Designing an antibody Fv against a YCII-related domain

A tyrosine in a target loop, just after a leucine and an aspartate, is the landmark of this site, which also takes in charged helical residues and a strand proline. The target is a YCII-related domain-containing protein from Dermacoccaceae. All structures and outcomes here are computed, and none has been confirmed by experiment.

Target sequence: MAIFTVQYTYTDDDAGRDKLRAEHREYLSGQEGVLLSGPYLDYPAGALIVVRAEDEDALNTVMDADPFYREQLVAERVVREYKPVLGRQSAGFIEE

Starting design: VH: EVQLVESGGSVVQPGRALRLSCAASGITFSSNRMYWVRQAPGKGLEWLGVIFTNPNQKYYADSVKGRFTISRDNSKNTLYLQMNSLRIEDTAVYYCAKGIFTVESEYFYIDVWGQGTTVTVSS VL: QSVLTQPRSVSGSPGQSVTISCTGTSSDVSSLDYVSWYQQHPGKAPKFMIYDATKRASGVPDRFSGSKSGNTASLIISGLQAEDEADYYCSSRAGGPHYVFGGGTQLTVL

Co-folded model of the target and the binder:
């Protein structure tokens, strides 16, 4: 199992995201591999999502089904393999 | 306790400029998104603009874009509104306000308001 | 460009309930899940009352509640008291970082 950072840059369709936000939150909350998710608080609008998956293909399968991505509300999705090394919460991320 | 106190409101002639200030206390000012809102006599509330915690991110209502500039000095816990080319229709009470981020909705709301400062534009 | 439409005035007697509506007219305000409500007494600053369409801000009495159905949000005030006489505004996001307020509703208590 690997950990990935997923960074969204959203489109300017704020109303579309508002309509789908509850479904998006429900989807991510139901994914055991989603370890952390939150929006950036400045512009451009976006989010950081930290996901455990077997590989990048498995990760992309999970993220492709996110209502925000599925409905084309994400202008750019950047995926990088990530190793949490330091911090009070890092042990929770590195458990298998 | 959060306090926002506006100052600098006065009576000015059309075409003149005026700068309003908003002094903040009881919060970490540099971590708060700040707003200006006005209310003309007998009228409703009109959102004017926002400045983010990054001071370079500023956005304005169309009614004031190009004439008004929002700025902040985080070292002085102070928000500013520079108003240029003032018009009679800019006569209003001007409020500063702060945002609050709600975790459960992942959304910003305007929660704390100052008492307002009055700007009158007349000849 | 978005408009939030409120009735100009509503009235009720002490102890009754009133409802103040807020109707969105564009796609930018069609998601009224994130409406906020403000109370303003004459000569005073607005007070944050309701957010997230239905949630009370800190210190707001439970006789104030919010609801949403379709493109209309509602502020419901039960057990009306004399001090509830005020102007009430709804607000929502309107395109990117922009906000809009409804035109305001004057509540008269008997």
């Amino acid at each position: 199992m690997a950990i990935f950072t997923v960074q969204y840059t959203y489109t300017d369709d704020d109303a579309g995201r508002d309509k789908l936000r509850a479904e998006h939150r429900e989807y991510l909350s139901g994914q055991e591999g989603v370890l952390l998710s939150g929006p950036y608080l400045d512009y451009p609008a976006g989010a950081l999502i930290v996901v455990r998956a077997e590989d990048e293909d498995a990760l992309n399968t999970v993220m492709d089904a996110d209502p925000f991505y599925r409905e084309q509300l994400v202008a750019e999705r950047v995926v990088r393999e990530y190793k949490p090394v330091l911090g009070r919460q890092s042990a929770g991320f590195i458990e298998e | 306790e959060v306090q926002l106190v506006e100052s600098g409101g006065s009576v000015v002639q059309p075409g003149r400029a005026l700068r309003l200030s908003c002094a903040a206390s009881g919060i970490t000012f540099s971590s708060n998104r700040m707003y200006w809102v006005r209310q003309a006599p007998g009228k409703g509330l009109e959102w004017l603009g926002v400045i983010f915690t990054n001071p370079n991110q500023k956005y304005y209502a169309d009614s004031v874009k190009g004439r008004f500039t929002i700025s902040r000095d985080n070292s002085k816990n102070t928000l500013y509104l520079q108003m240029n080319s003032l018009r009679i229709e800019d006569t209003a009470v001007y409020y500063c306000a702060k945002g609050i981020f709600t975790v459960e909705s992942e959304y910003f709301y305007i929660d704390v308001w100052g008492q307002g400062t009055t700007v009158t534009v007349s000849s | 460009q978005s408009v939030l439409t409120q009735p100009r005035s509503v009235s009720g007697s002490p102890g009754q309930s009133v409802t103040i509506s807020c109707t969105g007219t564009s796609s930018d305000v069609s998601s009224l899940d994130y409406v906020s409500w403000y109370q303003q007494h004459p000569g005073k600053a607005p007070k944050f009352m309701i957010y997230d369409a239905t949630k009370r801000a800190s210190g707001v009495p439970d006789r104030f509640s919010g609801s949403k159905s379709g493109n209309t949000a509602s502020l419901i005030i039960s057990g009306l008291q004399a001090e509830d006489e005020a102007d009430y505004y709804c607000s929502s996001r309107a395109g990117g970082p922009h906000y809009v307020f409804g035109g305001g509703t004057q509540l008269t208590v008997l």

Numbering is sequential along each chain, not by an antibody scheme. Binder residues are marked VH or VL; unmarked residues belong to the target.

1. Q: Is VH Q57L + VL R93S predicted to strengthen or weaken the starting complex? A: To weaken it greatly, and no reliable pose emerges. VH Gln57 in CDR-H2 lies against Tyr43 and hydrogen-bonds to its backbone, while VL Arg93 in CDR-L3 forms a salt bridge with Asp18. Leucine's side chain cannot hydrogen-bond and serine has no charge, so either loss could matter.

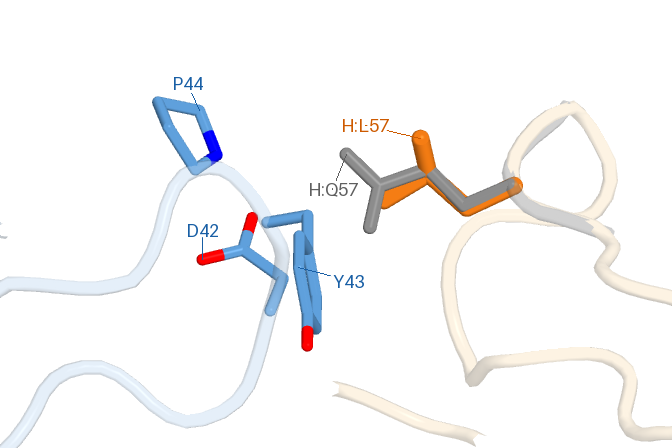
VH Q57L, laid onto the earlier pose near Asp42, Tyr43 and Pro44, with the old side chain gray, the new one orange and target residues blue. Each close-up shows one of several predicted models, with close polar atoms joined by dashes; the text follows the consensus of the predictions, so the two can differ.

2. Q: Which is predicted to bind more strongly, VH Q57W + VH F108P + VL S30E or the starting design? A: The starting design, by far; the candidate finds no dependable pose. Tryptophan replaces the amide at Tyr43, proline removes a CDR-H3 ring from Leu41, and glutamate replaces a serine touching Lys19. Their effects cannot be separated.

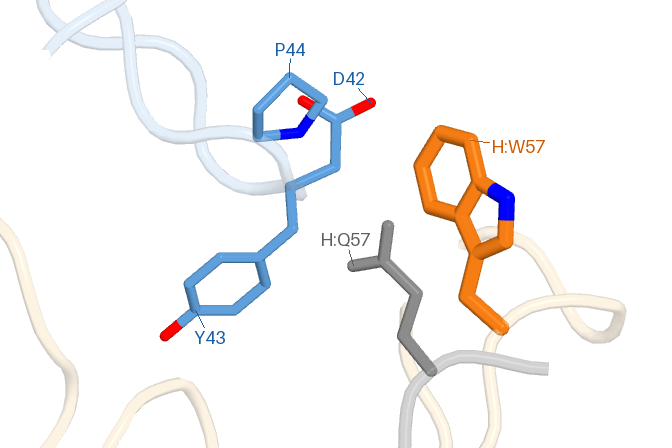
VH Q57W beside Asp42, Tyr43 and Pro44.

3. Q: Does VH F52V + VH Y107Q bring stronger predicted binding than the starting design? A: Yes, and both mutations carry forward. VH Val52 in CDR-H2 keeps the phenylalanine's contacts with Asp42 and Tyr43, and VH Arg33 in CDR-H1 now rests against Tyr43 and hydrogen-bonds to it. The smaller valine may make room for this, though VH Gln107, still only grazing Asp18 and Arg21, could contribute. VL Tyr34 stops packing against Arg21.

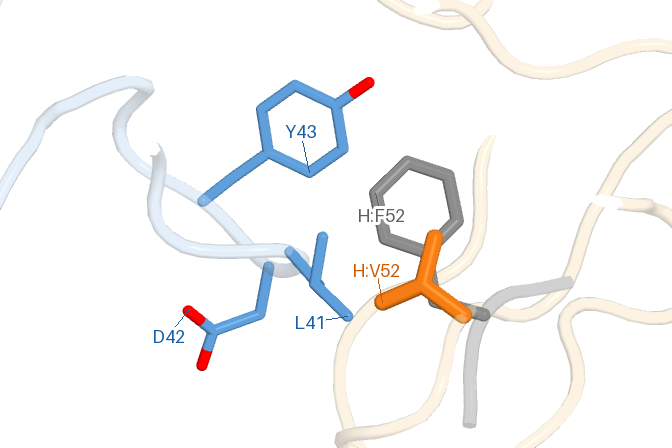
VH F52V beside Leu41, Asp42 and Tyr43.

4. Q: Does VH V52Q strengthen or weaken the modelled complex? A: It weakens it. Glutamine only brushes the Leu41–Tyr43 loop, VH Arg33 loses its hold on Tyr43, and VH Gln57 no longer packs there. A longer, polar side chain seems to unsettle its neighbours around the tyrosine.

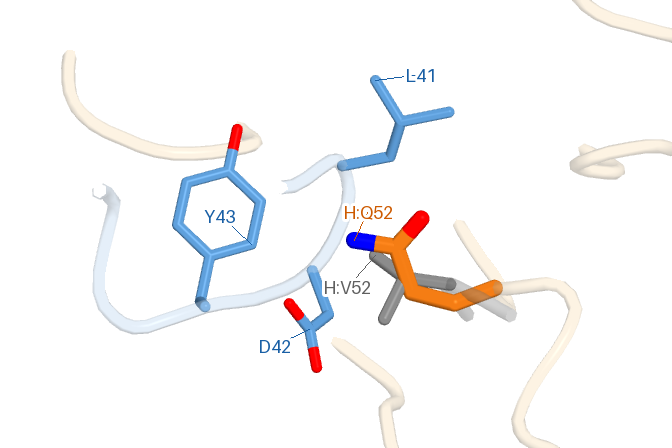
VH V52Q beside Leu41, Asp42 and Tyr43.

5. Q: Which should bind more strongly in the model, VH R33F + VL P97W or the best design so far? A: The best design so far, by a wide margin. VH Phe33 touches Leu41 but cannot reproduce arginine's hydrogen bonds to Tyr43 and the Leu41 backbone. VL Trp97 gives up proline's contact with Tyr43, and VH Val52 loses that contact too. New packing between VH Gln57 and Asp42 does not compensate.

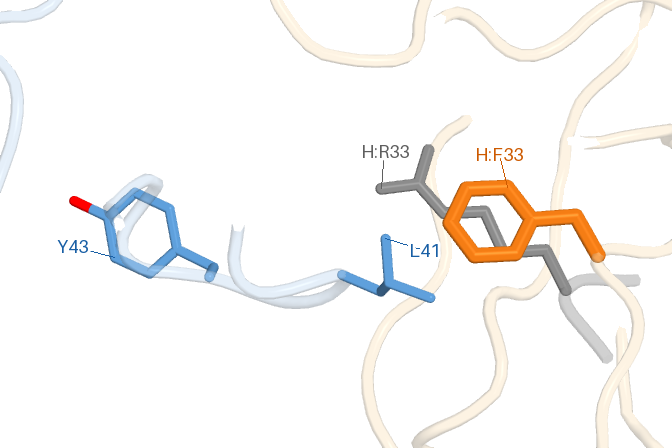
VH R33F beside Leu41 and Tyr43.

6. Q: Does VH R33K + VH Y59S improve predicted binding? A: No, it weakens. VH Lys33 still hydrogen-bonds to Tyr43, but loses the packing there and the bond to the Leu41 backbone. VH Ser59 falls short of Tyr43, which the CDR-H2 tyrosine reached. Arginine's flat, multi-donor tip may offer more than charge, but the lost ring could also explain the drop.

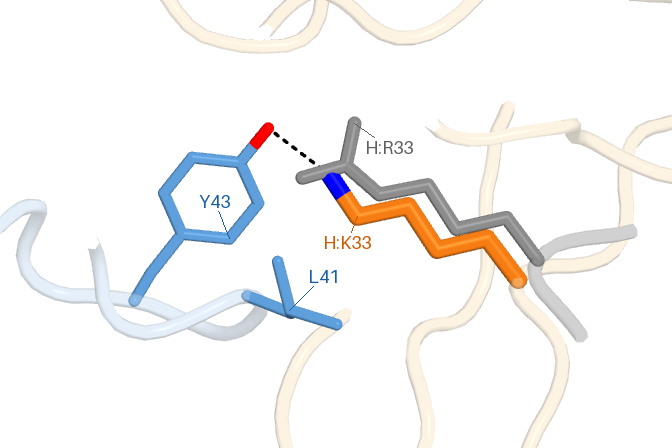
VH R33K beside Leu41 and Tyr43.

7. Q: Is VH R33T + VH Y59T + VL S30N predicted to strengthen or weaken the complex? A: To weaken it sharply. VH Thr33 touches Tyr43 without arginine's hydrogen bonds, VH Thr59 makes no lasting contact, and VL Asn30 skims Ala15. The pose shifts, parting VH Gln57 from Tyr43 and breaking the salt bridge from VL Arg93 to Asp18. Fresh contacts with Asp42 and Arg21 apparently cannot replace these.

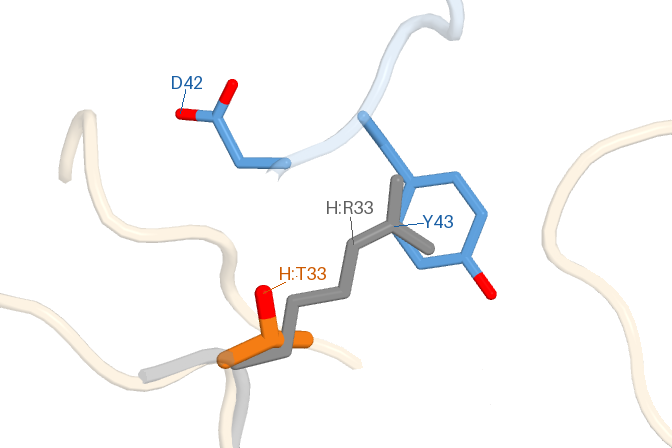
VH R33T near Asp42 and Tyr43, with the old binder laid onto the new pose.

8. Q: How does VH V103I + VH E104Q rank against the best design so far in predicted binding? A: They look equivalent, so neither mutation is adopted here. In CDR-H3, VH Ile103 gains a backbone hydrogen bond to Arg25, and VH Gln104 keeps the one glutamate made. That bond uses the binder's main chain, which may be why the charge is dispensable.

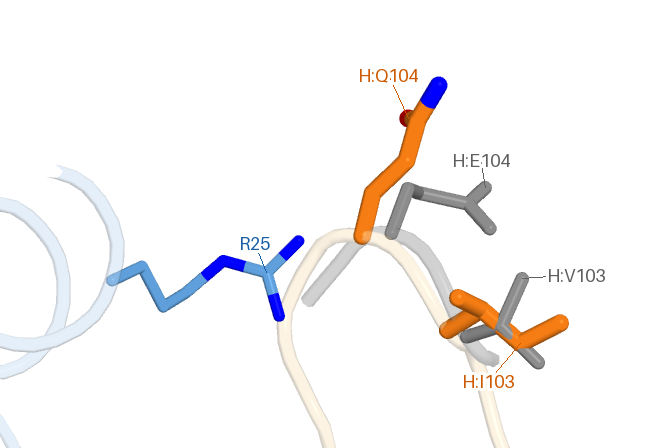
VH V103I + VH E104Q beside Arg25.

9. Q: Does VH E106Y + VL Y34L + VL G96L bring stronger predicted binding? A: No, it weakens. VH Tyr106 lies against Arg21, Arg25 and Pro39 but forfeits glutamate's salt bridge with Arg25. VL Leu34 in CDR-L1 loses tyrosine's hydrogen bond to Arg21 and most contact with Asp18. VL Leu96 adds packing at Asp14 and Tyr43, yet extra surface seems a poor trade for polar partners on this charged patch.

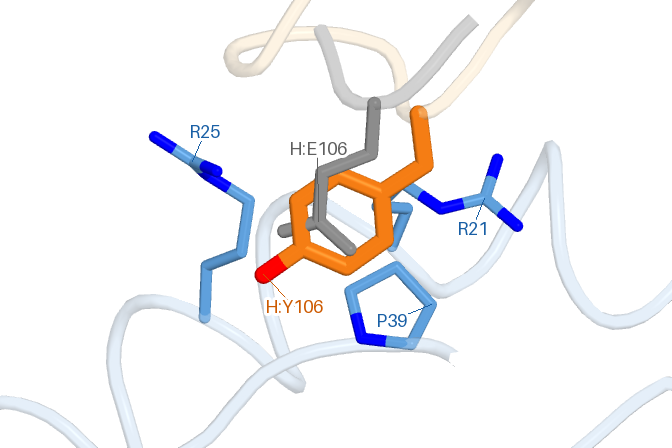
VH E106Y beside Arg21, Arg25 and Pro39.

10. Q: Does VH V52P + VL Y34Q strengthen or weaken the computed complex? A: It weakens it. VH Pro52 keeps Tyr43 but loses Asp42. VL Gln34, although polar, misses Arg21 and hardly meets Asp18, suggesting that tyrosine's ring and reach are useful. The backbone bond from VH Glu104 to Arg25 also disappears, so the cause is not isolated.

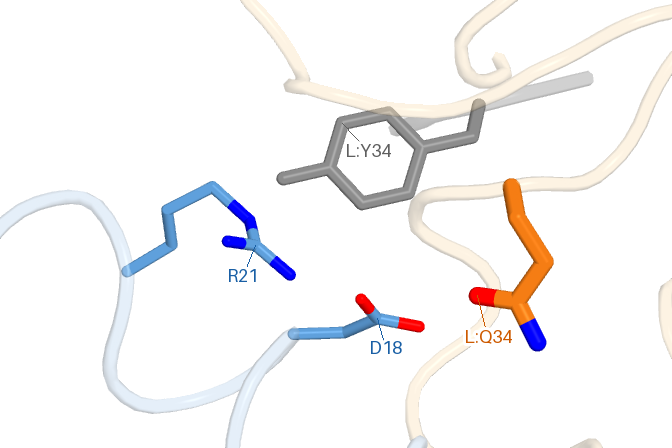
VL Y34Q beside Asp18 and Arg21.

11. Q: Which is predicted to bind more strongly, VH Q57N + VL S31H or the best design so far? A: Neither; they look alike, and the design stays unchanged. VH Asn57 preserves both the packing against Tyr43 and the hydrogen bond to its backbone, so a shorter amide appears sufficient. VL His31 only grazes Asp18 and Lys19, where serine lay against Asp18.

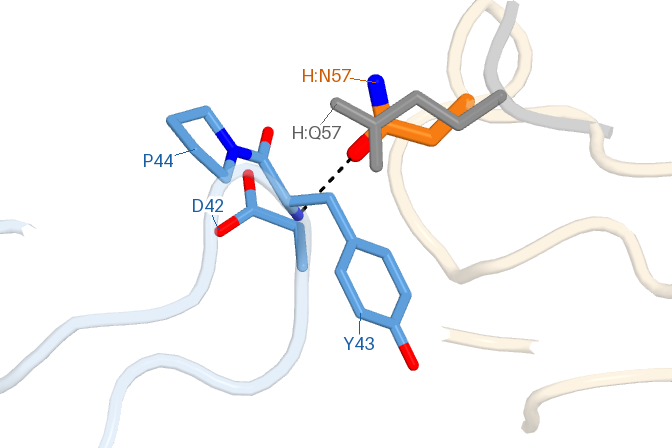
VH Q57N beside Asp42, Tyr43 and Pro44.

12. Q: Does VH V103I + VL S31F + VL G96S improve predicted binding? A: No, it roughly matches the best design so far, which stays. VH Ile103 again bonds to Arg25 through its backbone, while VL Phe31 loses touch with the target. VL Ser96 trades glycine's backbone bond to Asp14 for a hydrogen bond to Tyr43. Gains and losses may cancel, or all be small.

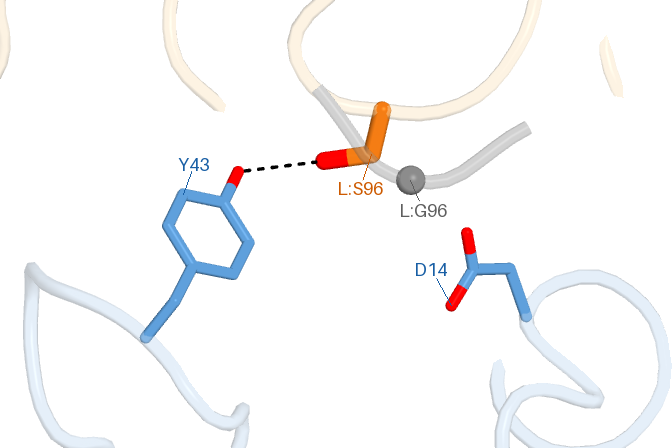
VL G96S beside Asp14 and Tyr43.

13. Q: Does VH V103I alone strengthen or weaken the modelled complex? A: It does neither and is set aside. A glancing contact with Arg25 becomes a backbone hydrogen bond, but the added methyl group finds no packing partner. A new bond need not improve a prediction.

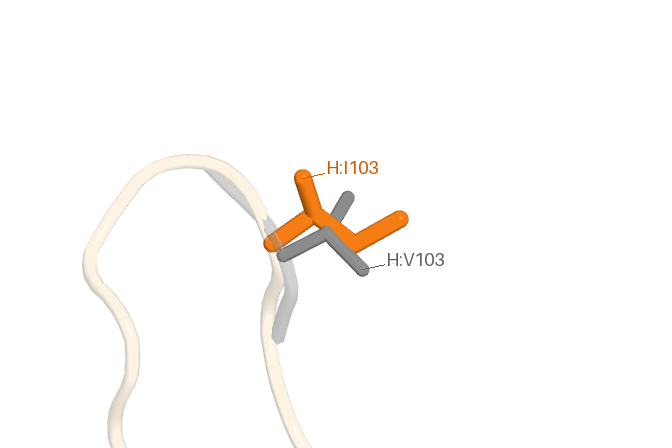
VH V103I, with no target residue near enough to be drawn.

14. Q: Which is predicted to bind more strongly, VH T53P + VH V103I + VH E104Q or the best design so far? A: The candidate, and all its mutations carry forward. Candidate 8 differs only in lacking the proline, which points to VH T53P, at least in this combination. Contacts do not explain the gain: VH Pro53 loses threonine's faint touch on Asp42, VH Ile103 only brushes Arg25, and VH Gln104 keeps its backbone bond there. Proline may stiffen CDR-H2 in a useful shape.

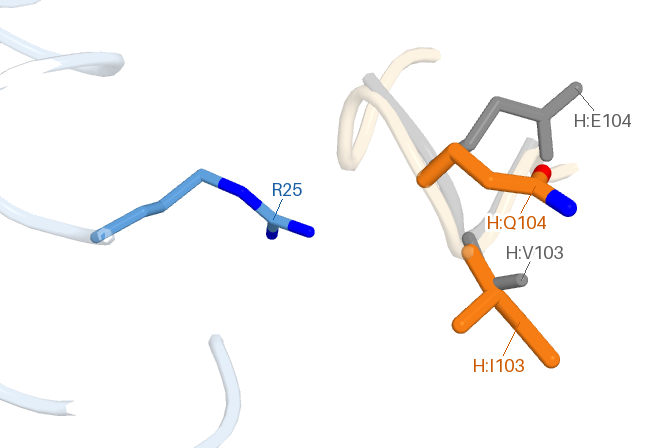
VH V103I + VH E104Q beside Arg25.

15. Q: Does VL S30Y + VL P97W bring stronger predicted binding? A: No, it is far weaker, with no trustworthy pose. VL Ser30 only skims Ala15 and Asp18, whereas VL Pro97 sits against Tyr43. As in candidate 5, tryptophan may crowd the tyrosine or reshape CDR-L3, though it is never tested alone.

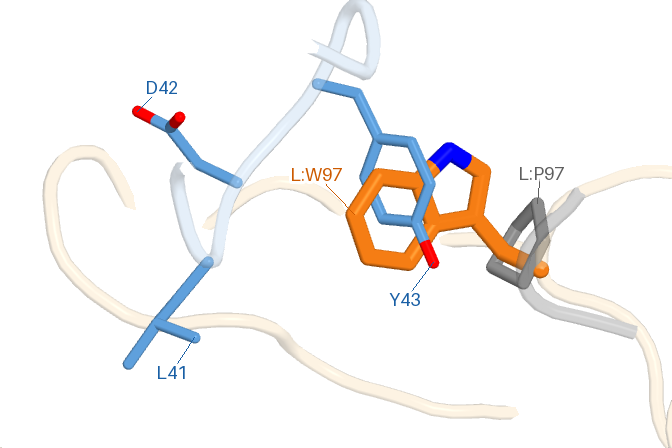
VL P97W, laid onto the earlier pose near Leu41, Asp42 and Tyr43.

16. Q: Is VL G96N + VL P97Y predicted to strengthen or weaken the complex? A: To weaken it severely. VL Asn96 keeps the backbone bond to Asp14 and adds packing, and VL Tyr97 still contacts Tyr43. However, VH Arg33 and VH Val52 both lose Tyr43. The bulkier loop plausibly disrupts the tyrosine's fit against VH.

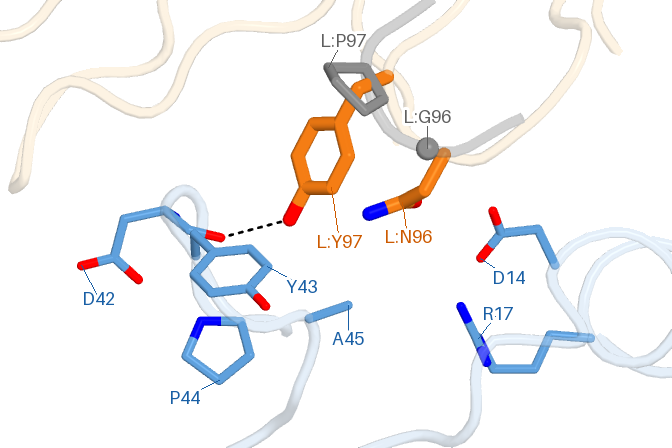
VL G96N + VL P97Y near Asp14, Asp42 and Tyr43.

17. Q: Which is predicted to bind more strongly, VL G95S or the best design so far? A: The candidate, so the serine carries forward. Glycine and serine both just graze Asp14, leaving the gain unexplained by contacts. Serine allows less backbone freedom and may steady CDR-L3.

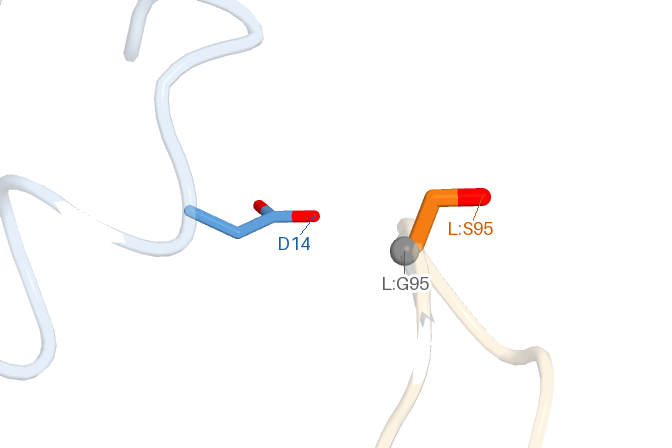
VL G95S beside Asp14.

18. Q: Does VL S30V + VL S31N improve predicted binding? A: No, it stays about level, and neither mutation is kept. VL Val30 loses serine's contacts with Asp18 and Lys19, while VL Asn31 settles closer against Asp18. This edge of CDR-L1 seems to accept different arrangements.

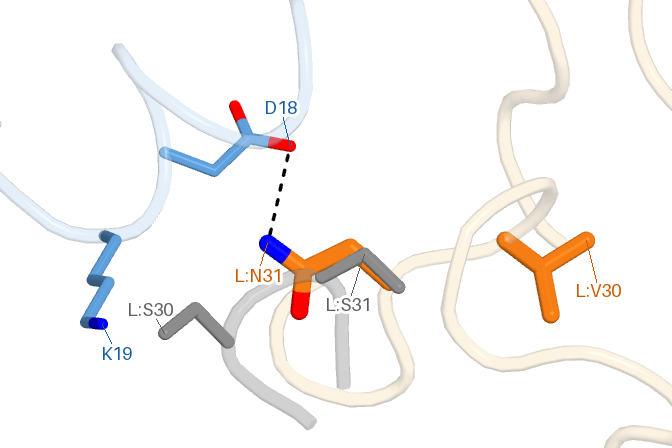
VL S30V + VL S31N beside Asp18 and Lys19.

The overall best is candidate 17, carrying VH F52V + VH T53P + VH V103I + VH E104Q + VH Y107Q + VL G95S. It is predicted to bind far better than the start, with a confidently modelled interface.

Final design: VH: EVQLVESGGSVVQPGRALRLSCAASGITFSSNRMYWVRQAPGKGLEWLGVIVPNPNQKYYADSVKGRFTISRDNSKNTLYLQMNSLRIEDTAVYYCAKGIFTIQSEQFYIDVWGQGTTVTVSS VL: QSVLTQPRSVSGSPGQSVTISCTGTSSDVSSLDYVSWYQQHPGKAPKFMIYDATKRASGVPDRFSGSKSGNTASLIISGLQAEDEADYYCSSRASGPHYVFGGGTQLTVL

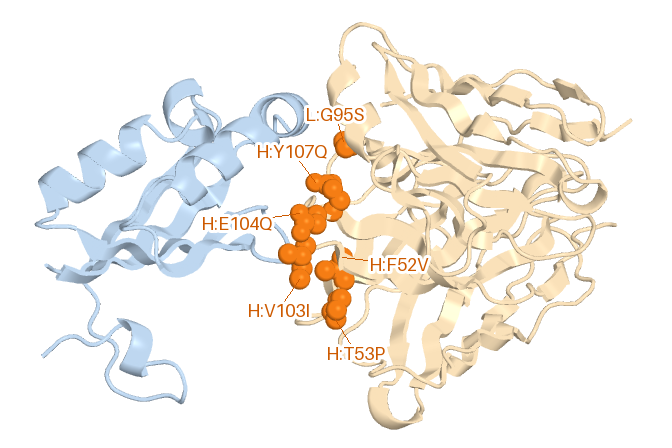
The whole final complex, with the target pale blue, the binder pale orange and side chains that differ from the start as orange spheres.

The predictions favor surrounding Tyr43 with arginine at VH 33, compact valine at VH 52, an amide at VH 57, tyrosine at VH 59 and proline at VL 97. Nearby, VH Phe101 covers Pro39 and Leu41, and VH Phe108 also meets Leu41. The charged helical residues appear to want polar partners: VH Glu106 for Arg25, VL Arg93 for Asp18, and VL Tyr34 for Asp18 and Arg21. Much of this rests on combined mutations, and VH Phe101 is never varied.

The predictions also favor VH Pro53 and VL Ser95, perhaps for loop shape, and tolerate some variation at VH 103, VH 104, VL 30 and VL 31. They argue against large aromatics at VL 97, glutamine at VH 52, replacing VH Arg33, and trading salt bridges or hydrogen bonds for hydrophobic bulk.